# Tuning a minibinder against an acylphosphatase

The target is an acylphosphatase from Actinomycetes.

Target sequence: MIDVIRRRALVSGVVQGVGFRFSTEGEADRIGVAGFVRNLPDGRVEVEVEGEPHDIEKLLTWLRDGGPSSARVDSVEIDEQDPTGASDFETR

Starting minibinder sequence: MDEDLRLIIKGAASSINDLEELKKGEISKRDFLGELKAFAAFYKKYKEENPEDVDKILKEYFKENYPGEERQKRYKEIKKLVDKMVQ

Backbone model:
Amino acid sequence: MIDVIRRRALVSGVVQGVGFRFSTEGEADRIGVAGFVRNLPDGRVEVEVEGEPHDIEKLLTWLRDGGPSSARVDSVEIDEQDPTGASDFETR
Amino acid sequence: MDEDLRLIIKGAASSINDLEELKKGEISKRDFLGELKAFAAFYKKYKEENPEDVDKILKEYFKENYPGEERQKRYKEIKKLVDKMVQ
């Protein structure tokens, strides 16, 4: 049984007000990972993703590569998280 | 269910939640409109590929799954805004 992992990504740049949350939800659904995306008060976007390691890496690579074309991603800070049993990806 | 249709449904639900947050002052108008414009563009593209189905499917889905008056009112508000954005 392949382990389910969870990662937290903090995305900095021009990332709020540019459709980042909707675009991330779309990419997460296409890949098939669970978790959430939300705007932080400090201007960053927080993404938590949960699923099989290969699928998680696809989403994290998409974030590092700049996400949607409307955004400018300056950095992505990634931390490990304990899985929560999430079954869907949501915008918060 | 078609993956794109699933995203349409989720995008509509998220837009309703964002509208509620906007009314509470929890998100800015800029954040709300930025996300709504992204959803609207995706909706327009899907509708061009599937025009007779998506408006009806979305309406029936929200009537069946979100029957409360307030959620229905918010759905109608979001749909009106989306329609303006895609014309």

Nothing here was measured experimentally: all structures and effects on binding are computational predictions.

## The edges of the interface

Step 1 introduces E3K and S15L, and the result is expected to be a stronger binder, so it becomes the baseline. Both positions lie in binder helix 1. Lys3 only grazes target Asp29 and Arg30, as Glu3 did, and neither Ser15 nor Leu15 keeps a contact. Binder Glu35 even loses a hydrogen bond to target Gly19. The contacts don't explain the gain, though leucine generally suits a helix better than serine.

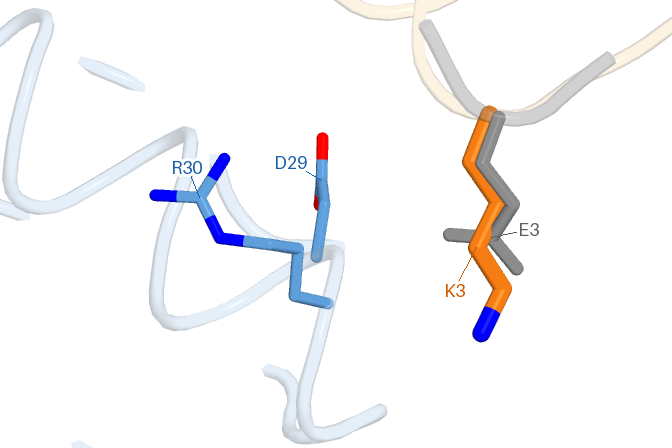
E3K beside target Asp29 and Arg30, with the old side chain gray, the new one orange and target residues blue. In every panel, a dashed line is a polar contact in that particular model; the text follows the consensus of the predictions, so the two can differ.

Step 2 combines E21R, K37E and R74Y, in helices 1, 2 and 4. Again a stronger binder is expected, and all three are kept. Positions 37 and 74 have no lasting target contact, and the binder's new Arg21 sits near the target's own Arg21, which should be repulsive. Binder Ser14 settles against target Thr91, while binder Ala38 leaves target Gly19. Any benefit may be indirect.

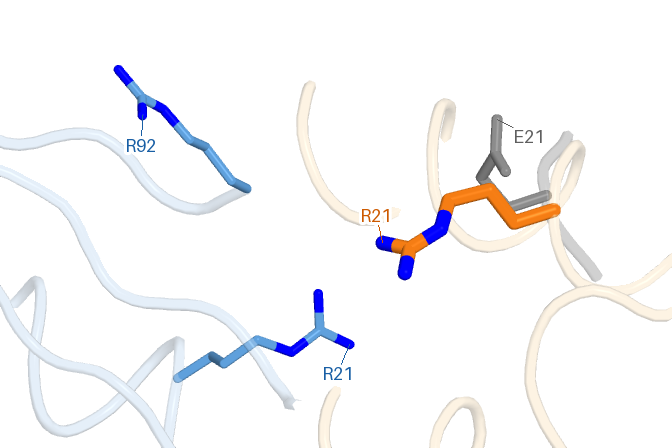
E21R with target Arg21 and Arg92.

## Helices 1 and 2 against Phe22 and the acidic patch

With G11I and A38L, step 3 is expected to be a much weaker binder, and the baseline stands. Binder Gly11 in helix 1 skimmed target Phe22, and Ala38 in helix 2 rested against it. The variant cannot be placed reliably on the target. Larger side chains plausibly crowd the ring, though either could be responsible.

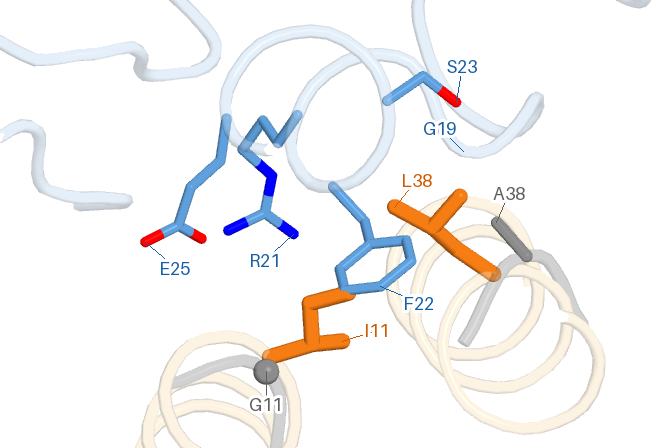
A38L and G11I, overlaid on the earlier design's pose, with target Gly19, Arg21, Phe22, Ser23 and Glu25.

Step 4 tries K10I with G34D. A far weaker binder is expected, so both are dropped. Lys10 in helix 1 formed salt bridges with an acidic patch on the target (Glu25, Asp29 and Asp88) and hydrogen-bonded to the backbone of target Phe89. Isoleucine can do neither. Asp34 also adds bulk and charge where glycine brushed the target's Gly17–Gly19 loop. No dependable binding mode emerges.

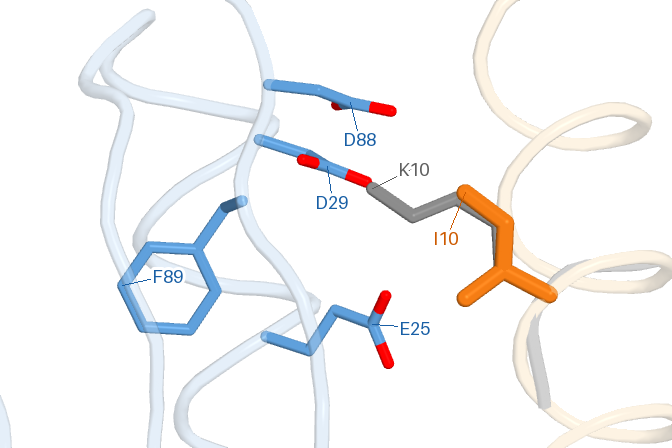
K10I, overlaid on the earlier design's pose, with target Glu25, Asp29, Asp88 and Phe89.

Step 5, L7Y plus D18E, is expected to be a much weaker binder and is set aside. In helix 1, Leu7 lay against target Phe22, Glu25 and Gly26. Tyr7 gives up Glu25 but hydrogen-bonds to the Phe22 backbone, while Glu18 keeps Asp18's salt bridge to target Arg21. Binder Arg21 reaches the backbone of target Arg92, but binder Ser14 and Asp31 lose their holds on target Thr91 and Gly17. The larger residues may unsettle the fit.

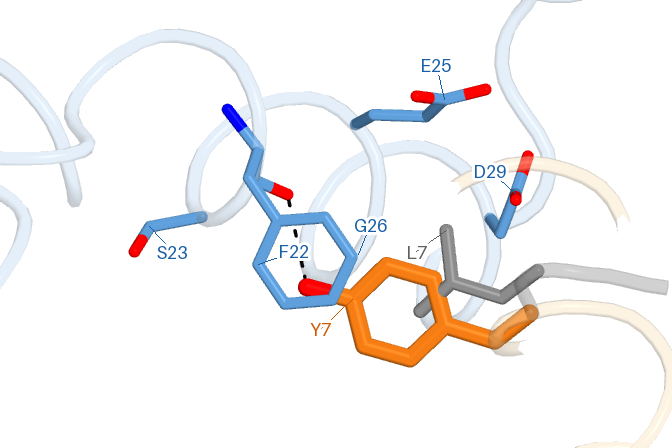
L7Y with target Phe22, Ser23, Glu25, Gly26 and Asp29.

K10W and D31N make up step 6, also expected to be a far weaker binder and not kept. Trp10 spreads over target Arg21, Phe22, Glu25, Val37 and Thr91 but forfeits the lysine's salt bridges. In helix 2, Asn31 bonds to target Gln16, where Asp31 bonded to Gly17. The binder shifts, and its Glu35 loses backbone bonds to target Phe20 and Arg21. Extra surface contact seems a poor trade for matched charges.

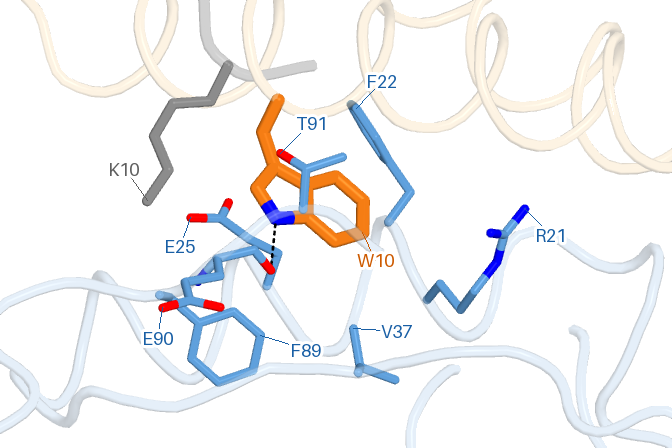
K10W with target Arg21, Phe22, Glu25, Val37, Phe89, Glu90 and Thr91.

## Around target Phe22 and the glycine loop

Step 7 brings in L7R and F39R, giving what is expected to be a stronger binder and the new baseline. Arg7 lies against target Phe22 and Gly26 and adds a hydrogen bond to the Phe22 backbone. Arg39 in helix 2 keeps phenylalanine's contact with Phe22, despite being near target Arg21. Binder Glu35 shifts its backbone bonding from target Phe20 toward Gly17. Arginine's long stem can cover a ring while its tip stays solvated, which may suit this surface.

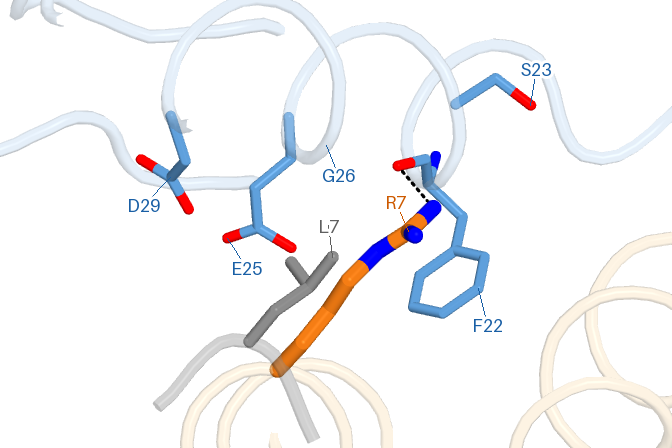
L7R with target Phe22, Ser23, Glu25, Gly26 and Asp29.

Step 8 restores two starting residues through R21E and R39F. The expectation is a much weaker binder, so the arginines stay. Both like-charge encounters with target Arg21 disappear, and Phe39 still meets target Phe22. However, binder Arg7 loses its hydrogen bond, and binder Asp31 and Glu35 let go of target Gly17. Removing an apparent repulsion is no guarantee of a gain.

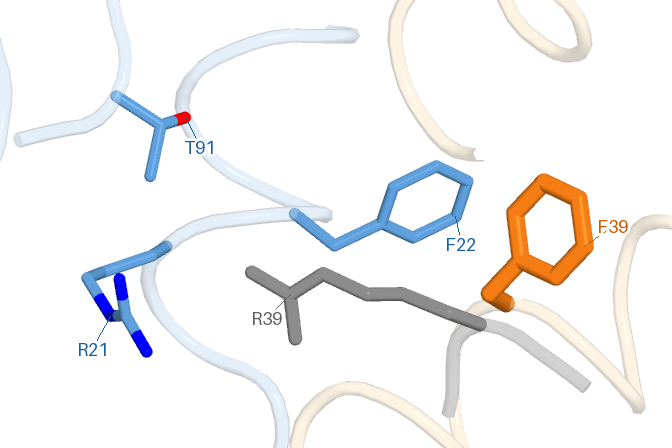
R39F with target Arg21, Phe22 and Thr91.

A far weaker binder is expected from S14Q and E35Y in step 9, and neither is retained. Glu35 in helix 2 accepted backbone hydrogen bonds from target Gly17, Val18 and Gly19 and paired with target Arg21. Such a loop is a natural cradle for a carboxylate, which tyrosine lacks. Gln14 also enlarges the serine that met target Thr91. The variant's position is left uncertain.

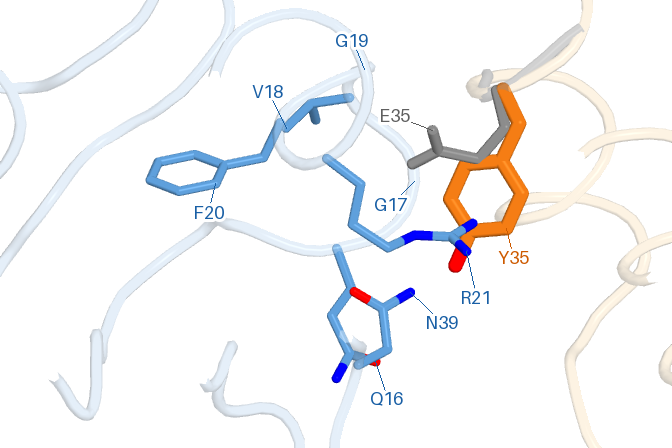
E35Y, overlaid on the earlier design's pose, with target Gln16 through Arg21 and Asn39.

Step 10 makes R7K, R21D and R39K, and is expected to be a much weaker binder. The baseline is unchanged. Binder Arg7 and Arg39 both touched target Phe22, and lysine keeps their charge without the flat guanidinium group. Asp21 reverses the charge near target Arg21. No reliable complex is predicted, hinting that positive charge at 7 and 39 is not enough, although Asp21 could be the cause.

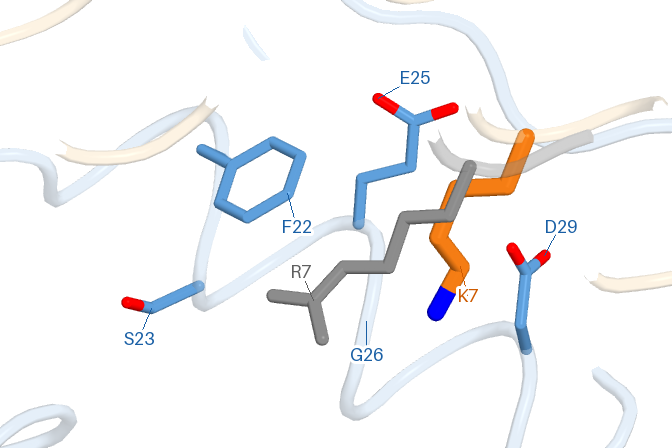
R7K with target Phe22, Ser23, Glu25, Gly26 and Asp29.

## The binder's loops and the face of helix 1

Step 11 changes two loop residues, I27M and Y66E. This version is expected to be a stronger binder and takes over as the baseline. Met27 just reaches target Arg21, where Ile27 had no lasting contact, and position 66 makes none before or after. So small a difference hardly explains the gain, which may arise within the binder itself.

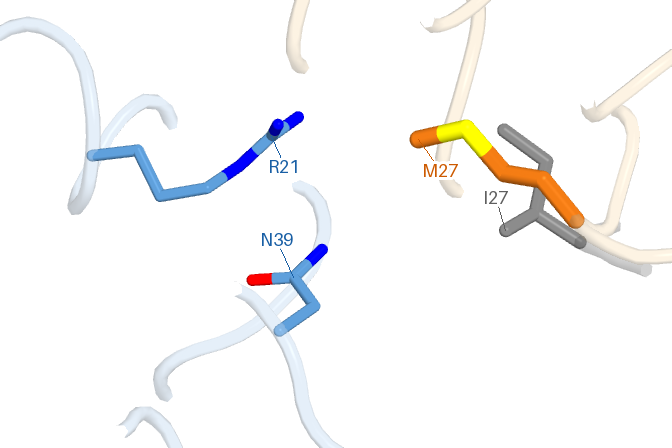
I27M with target Arg21 and Asn39.

For step 12, K10R, N17Y and R21Y together are expected to give a much weaker binder, and they are discarded. Arg10 keeps lysine's links to target Glu25, Asp88 and Phe89 but misses Asp29. Tyr17 loses asparagine's faint touch on target Thr91, and Tyr21 finds no partner. Lysine may fit the acidic patch better, but these modest changes don't fully account for the drop.

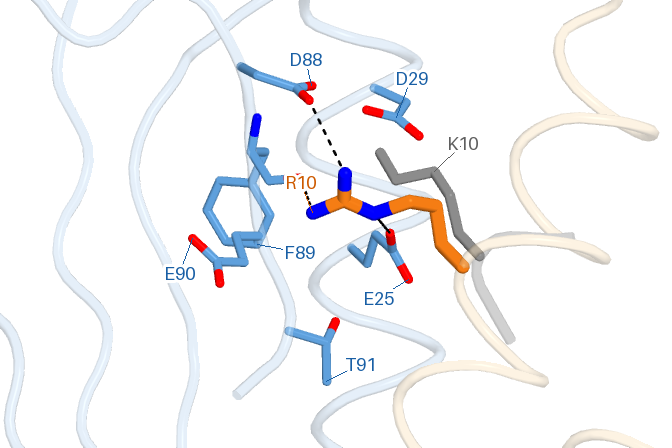
K10R with target Glu25, Asp29, Asp88, Phe89, Glu90 and Thr91.

Step 13 applies R7H, K10N and G11V, and a far weaker binder is expected. None goes forward. Histidine shortens the side chain lying on target Phe22 and Gly26, asparagine cannot form the salt bridges to the acidic patch, and valine adds bulk beside Phe22. With no trustworthy placement of the binder, these possible causes cannot be separated.

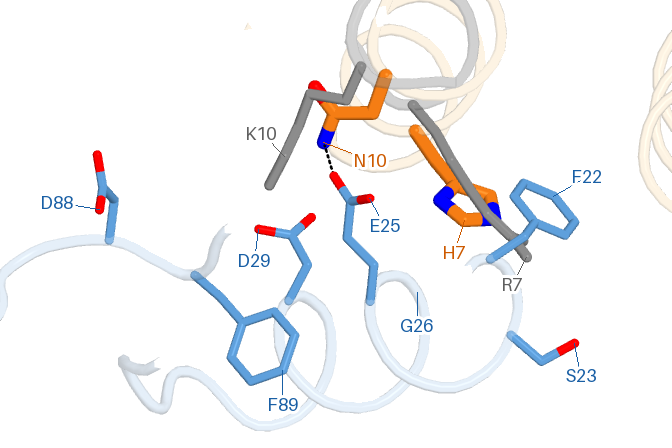
K10N and R7H with target Phe22, Ser23, Glu25, Gly26, Asp29, Asp88 and Phe89.

## The charged anchors and target Arg21

K10L, M27Q and E35N, in step 14, are expected to make a much weaker binder, leaving the baseline in place. Leu10 removes the charge facing the acidic patch, and Asn35 is neutral and shorter than the glutamate that reached the glycine loop. Met27 had only grazed target Arg21, so the two lost charges are the likelier reason that no convincing complex appears.

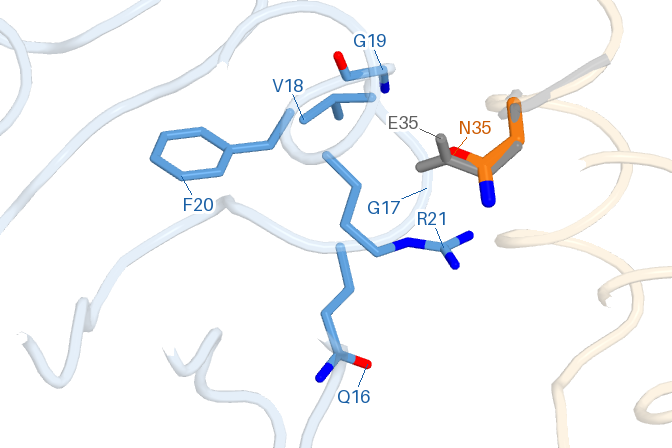
E35N, overlaid on the earlier design's pose, with target Gln16 through Arg21.

Step 15 uses N17Q, D18Y and M27E. It is expected to be a far weaker binder and is not adopted. Gln17 skims target Thr91 as asparagine did. Tyr18 trades the salt bridge to target Arg21 for contact with Arg21 and Arg92 and a hydrogen bond to Thr91, while Glu27 forms a replacement bridge. Binder Ser14 loses target Thr91, and binder Glu35 its bond to target Gly17. The new contacts apparently don't repay the disturbance.

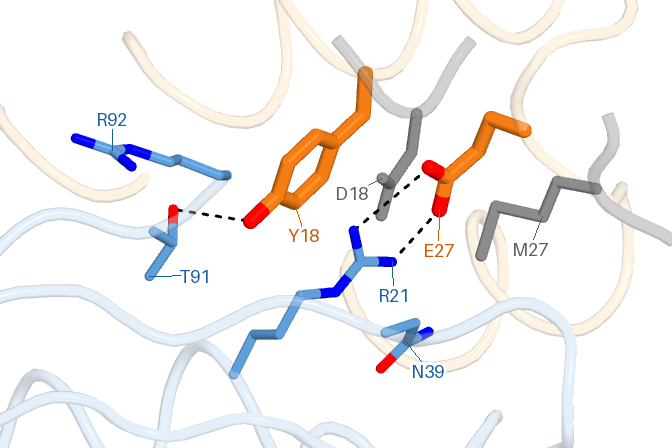
D18Y and M27E with target Arg21, Asn39, Thr91 and Arg92.

Step 16 pairs S14W with E35A; a much weaker binder is expected, and the baseline holds. Alanine cannot provide Glu35's bonds to the glycine loop or its salt bridge to target Arg21. Tryptophan puts a large ring where a small serine met target Thr91. Either might explain why the binder finds no well-defined position.

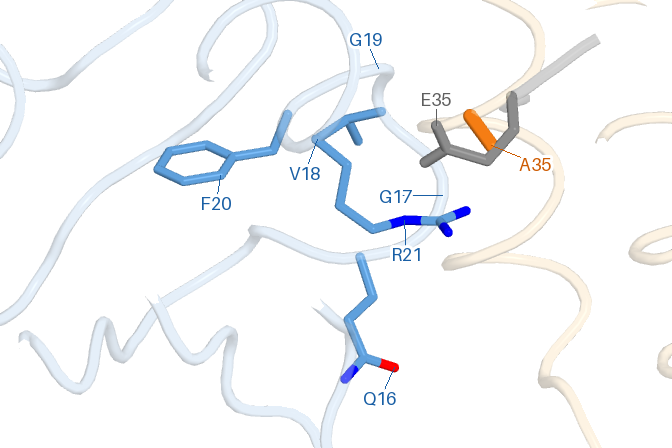
E35A, overlaid on the earlier design's pose, with target Gln16 through Arg21.

## The side chains flanking target Phe22

Step 17 undoes step 7 with R7L and R39F. It is expected to be a weaker binder, by a plain rather than large margin, so the arginines remain. Leu7 and Phe39 both contact target Phe22, and Leu7 regains target Glu25. Binder Glu35 slides from target Gly17 back toward Phe20. This supports the arginine pair, perhaps through how it seats helix 2, without singling out either member.

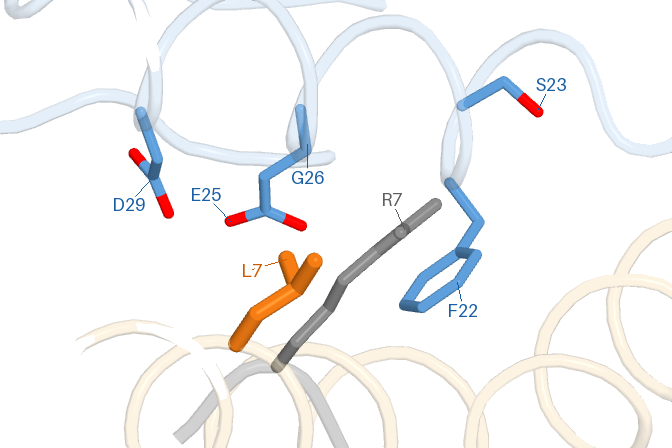
R7L with target Phe22, Ser23, Glu25, Gly26 and Asp29.

With R7I, K10R and S14N, step 18 is expected to be a far weaker binder and is dropped. Isoleucine puts a short, branched side chain where arginine lay along target Phe22 and Gly26. Arg10 changes the shape of the charge at the acidic patch, and Asn14 needs more room beside target Thr91. The binding mode is unresolved, so the cause is too.

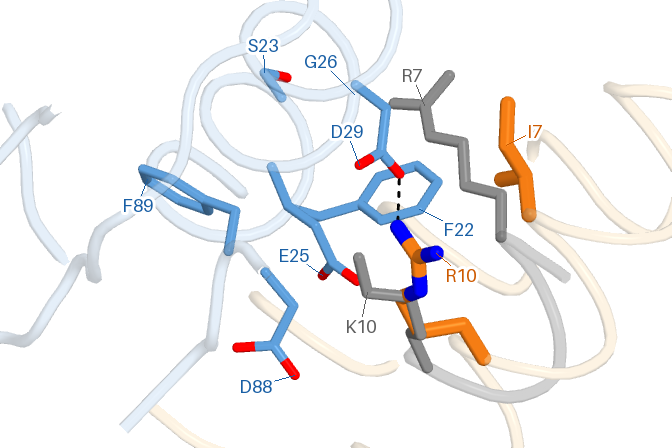
K10R and R7I with target Phe22, Ser23, Glu25, Gly26, Asp29, Asp88 and Phe89.

Step 19 tests R21Y and R39G, for which a much weaker binder is expected, and neither is kept. Both remove positive charge near target Arg21, yet no reliable complex results. Glycine leaves no side chain to meet target Phe22 and may loosen helix 2. Tyr21, also present in step 12, could contribute.

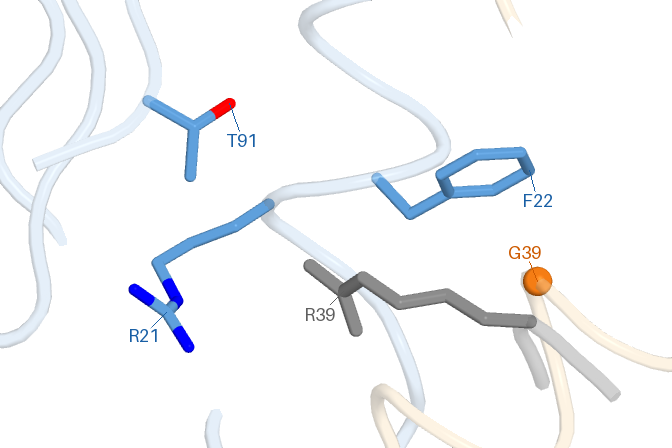
R39G with target Arg21, Phe22 and Thr91.

## What this target wants from a binder

The best design is the baseline from step 11, carrying E3K, L7R, S15L, E21R, I27M, K37E, F39R, Y66E and R74Y. It is expected to be a much stronger binder than the starting design, and its interface is predicted with confidence.

Final sequence: MDKDLRRIIKGAASLINDLERLKKGEMSKRDFLGELEARAAFYKKYKEENPEDVDKILKEYFKENEPGEERQKYYKEIKKLVDKMVQ

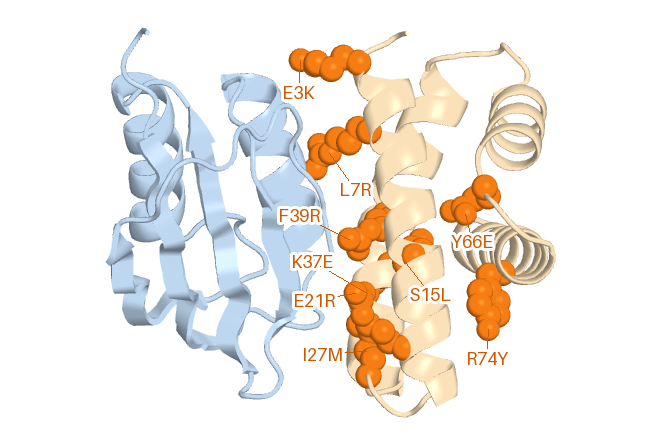
The final complex, with the target pale blue, the binder pale orange and side chains that differ from the start as orange spheres.

The predictions favor two charged anchors on the binder: Lys10 in the target's Glu25, Asp29 and Asp88 patch, and Glu35 against the Gly17–Gly19 backbone and target Arg21. Every variant replacing either is expected to be a much weaker binder, even with arginine at 10, though other substitutions always came along.

Around target Phe22, they favor the binder's Arg7 and Arg39 pair over leucine and phenylalanine, with Phe42 also against the ring. Supporting contacts come from binder Arg6 to target Asp88, Asp18 to target Arg21, Asp31 to target Gly17, and a small Ser14 against target Thr91. Arginine is also preferred at binder position 21, for reasons the contacts don't reveal.

The predictions argue against adding bulk at binder positions 11, 14, 18, 34 and 38, against trading the anchors' charges for hydrophobic contact, and against removing an arginine merely because it sits near target Arg21.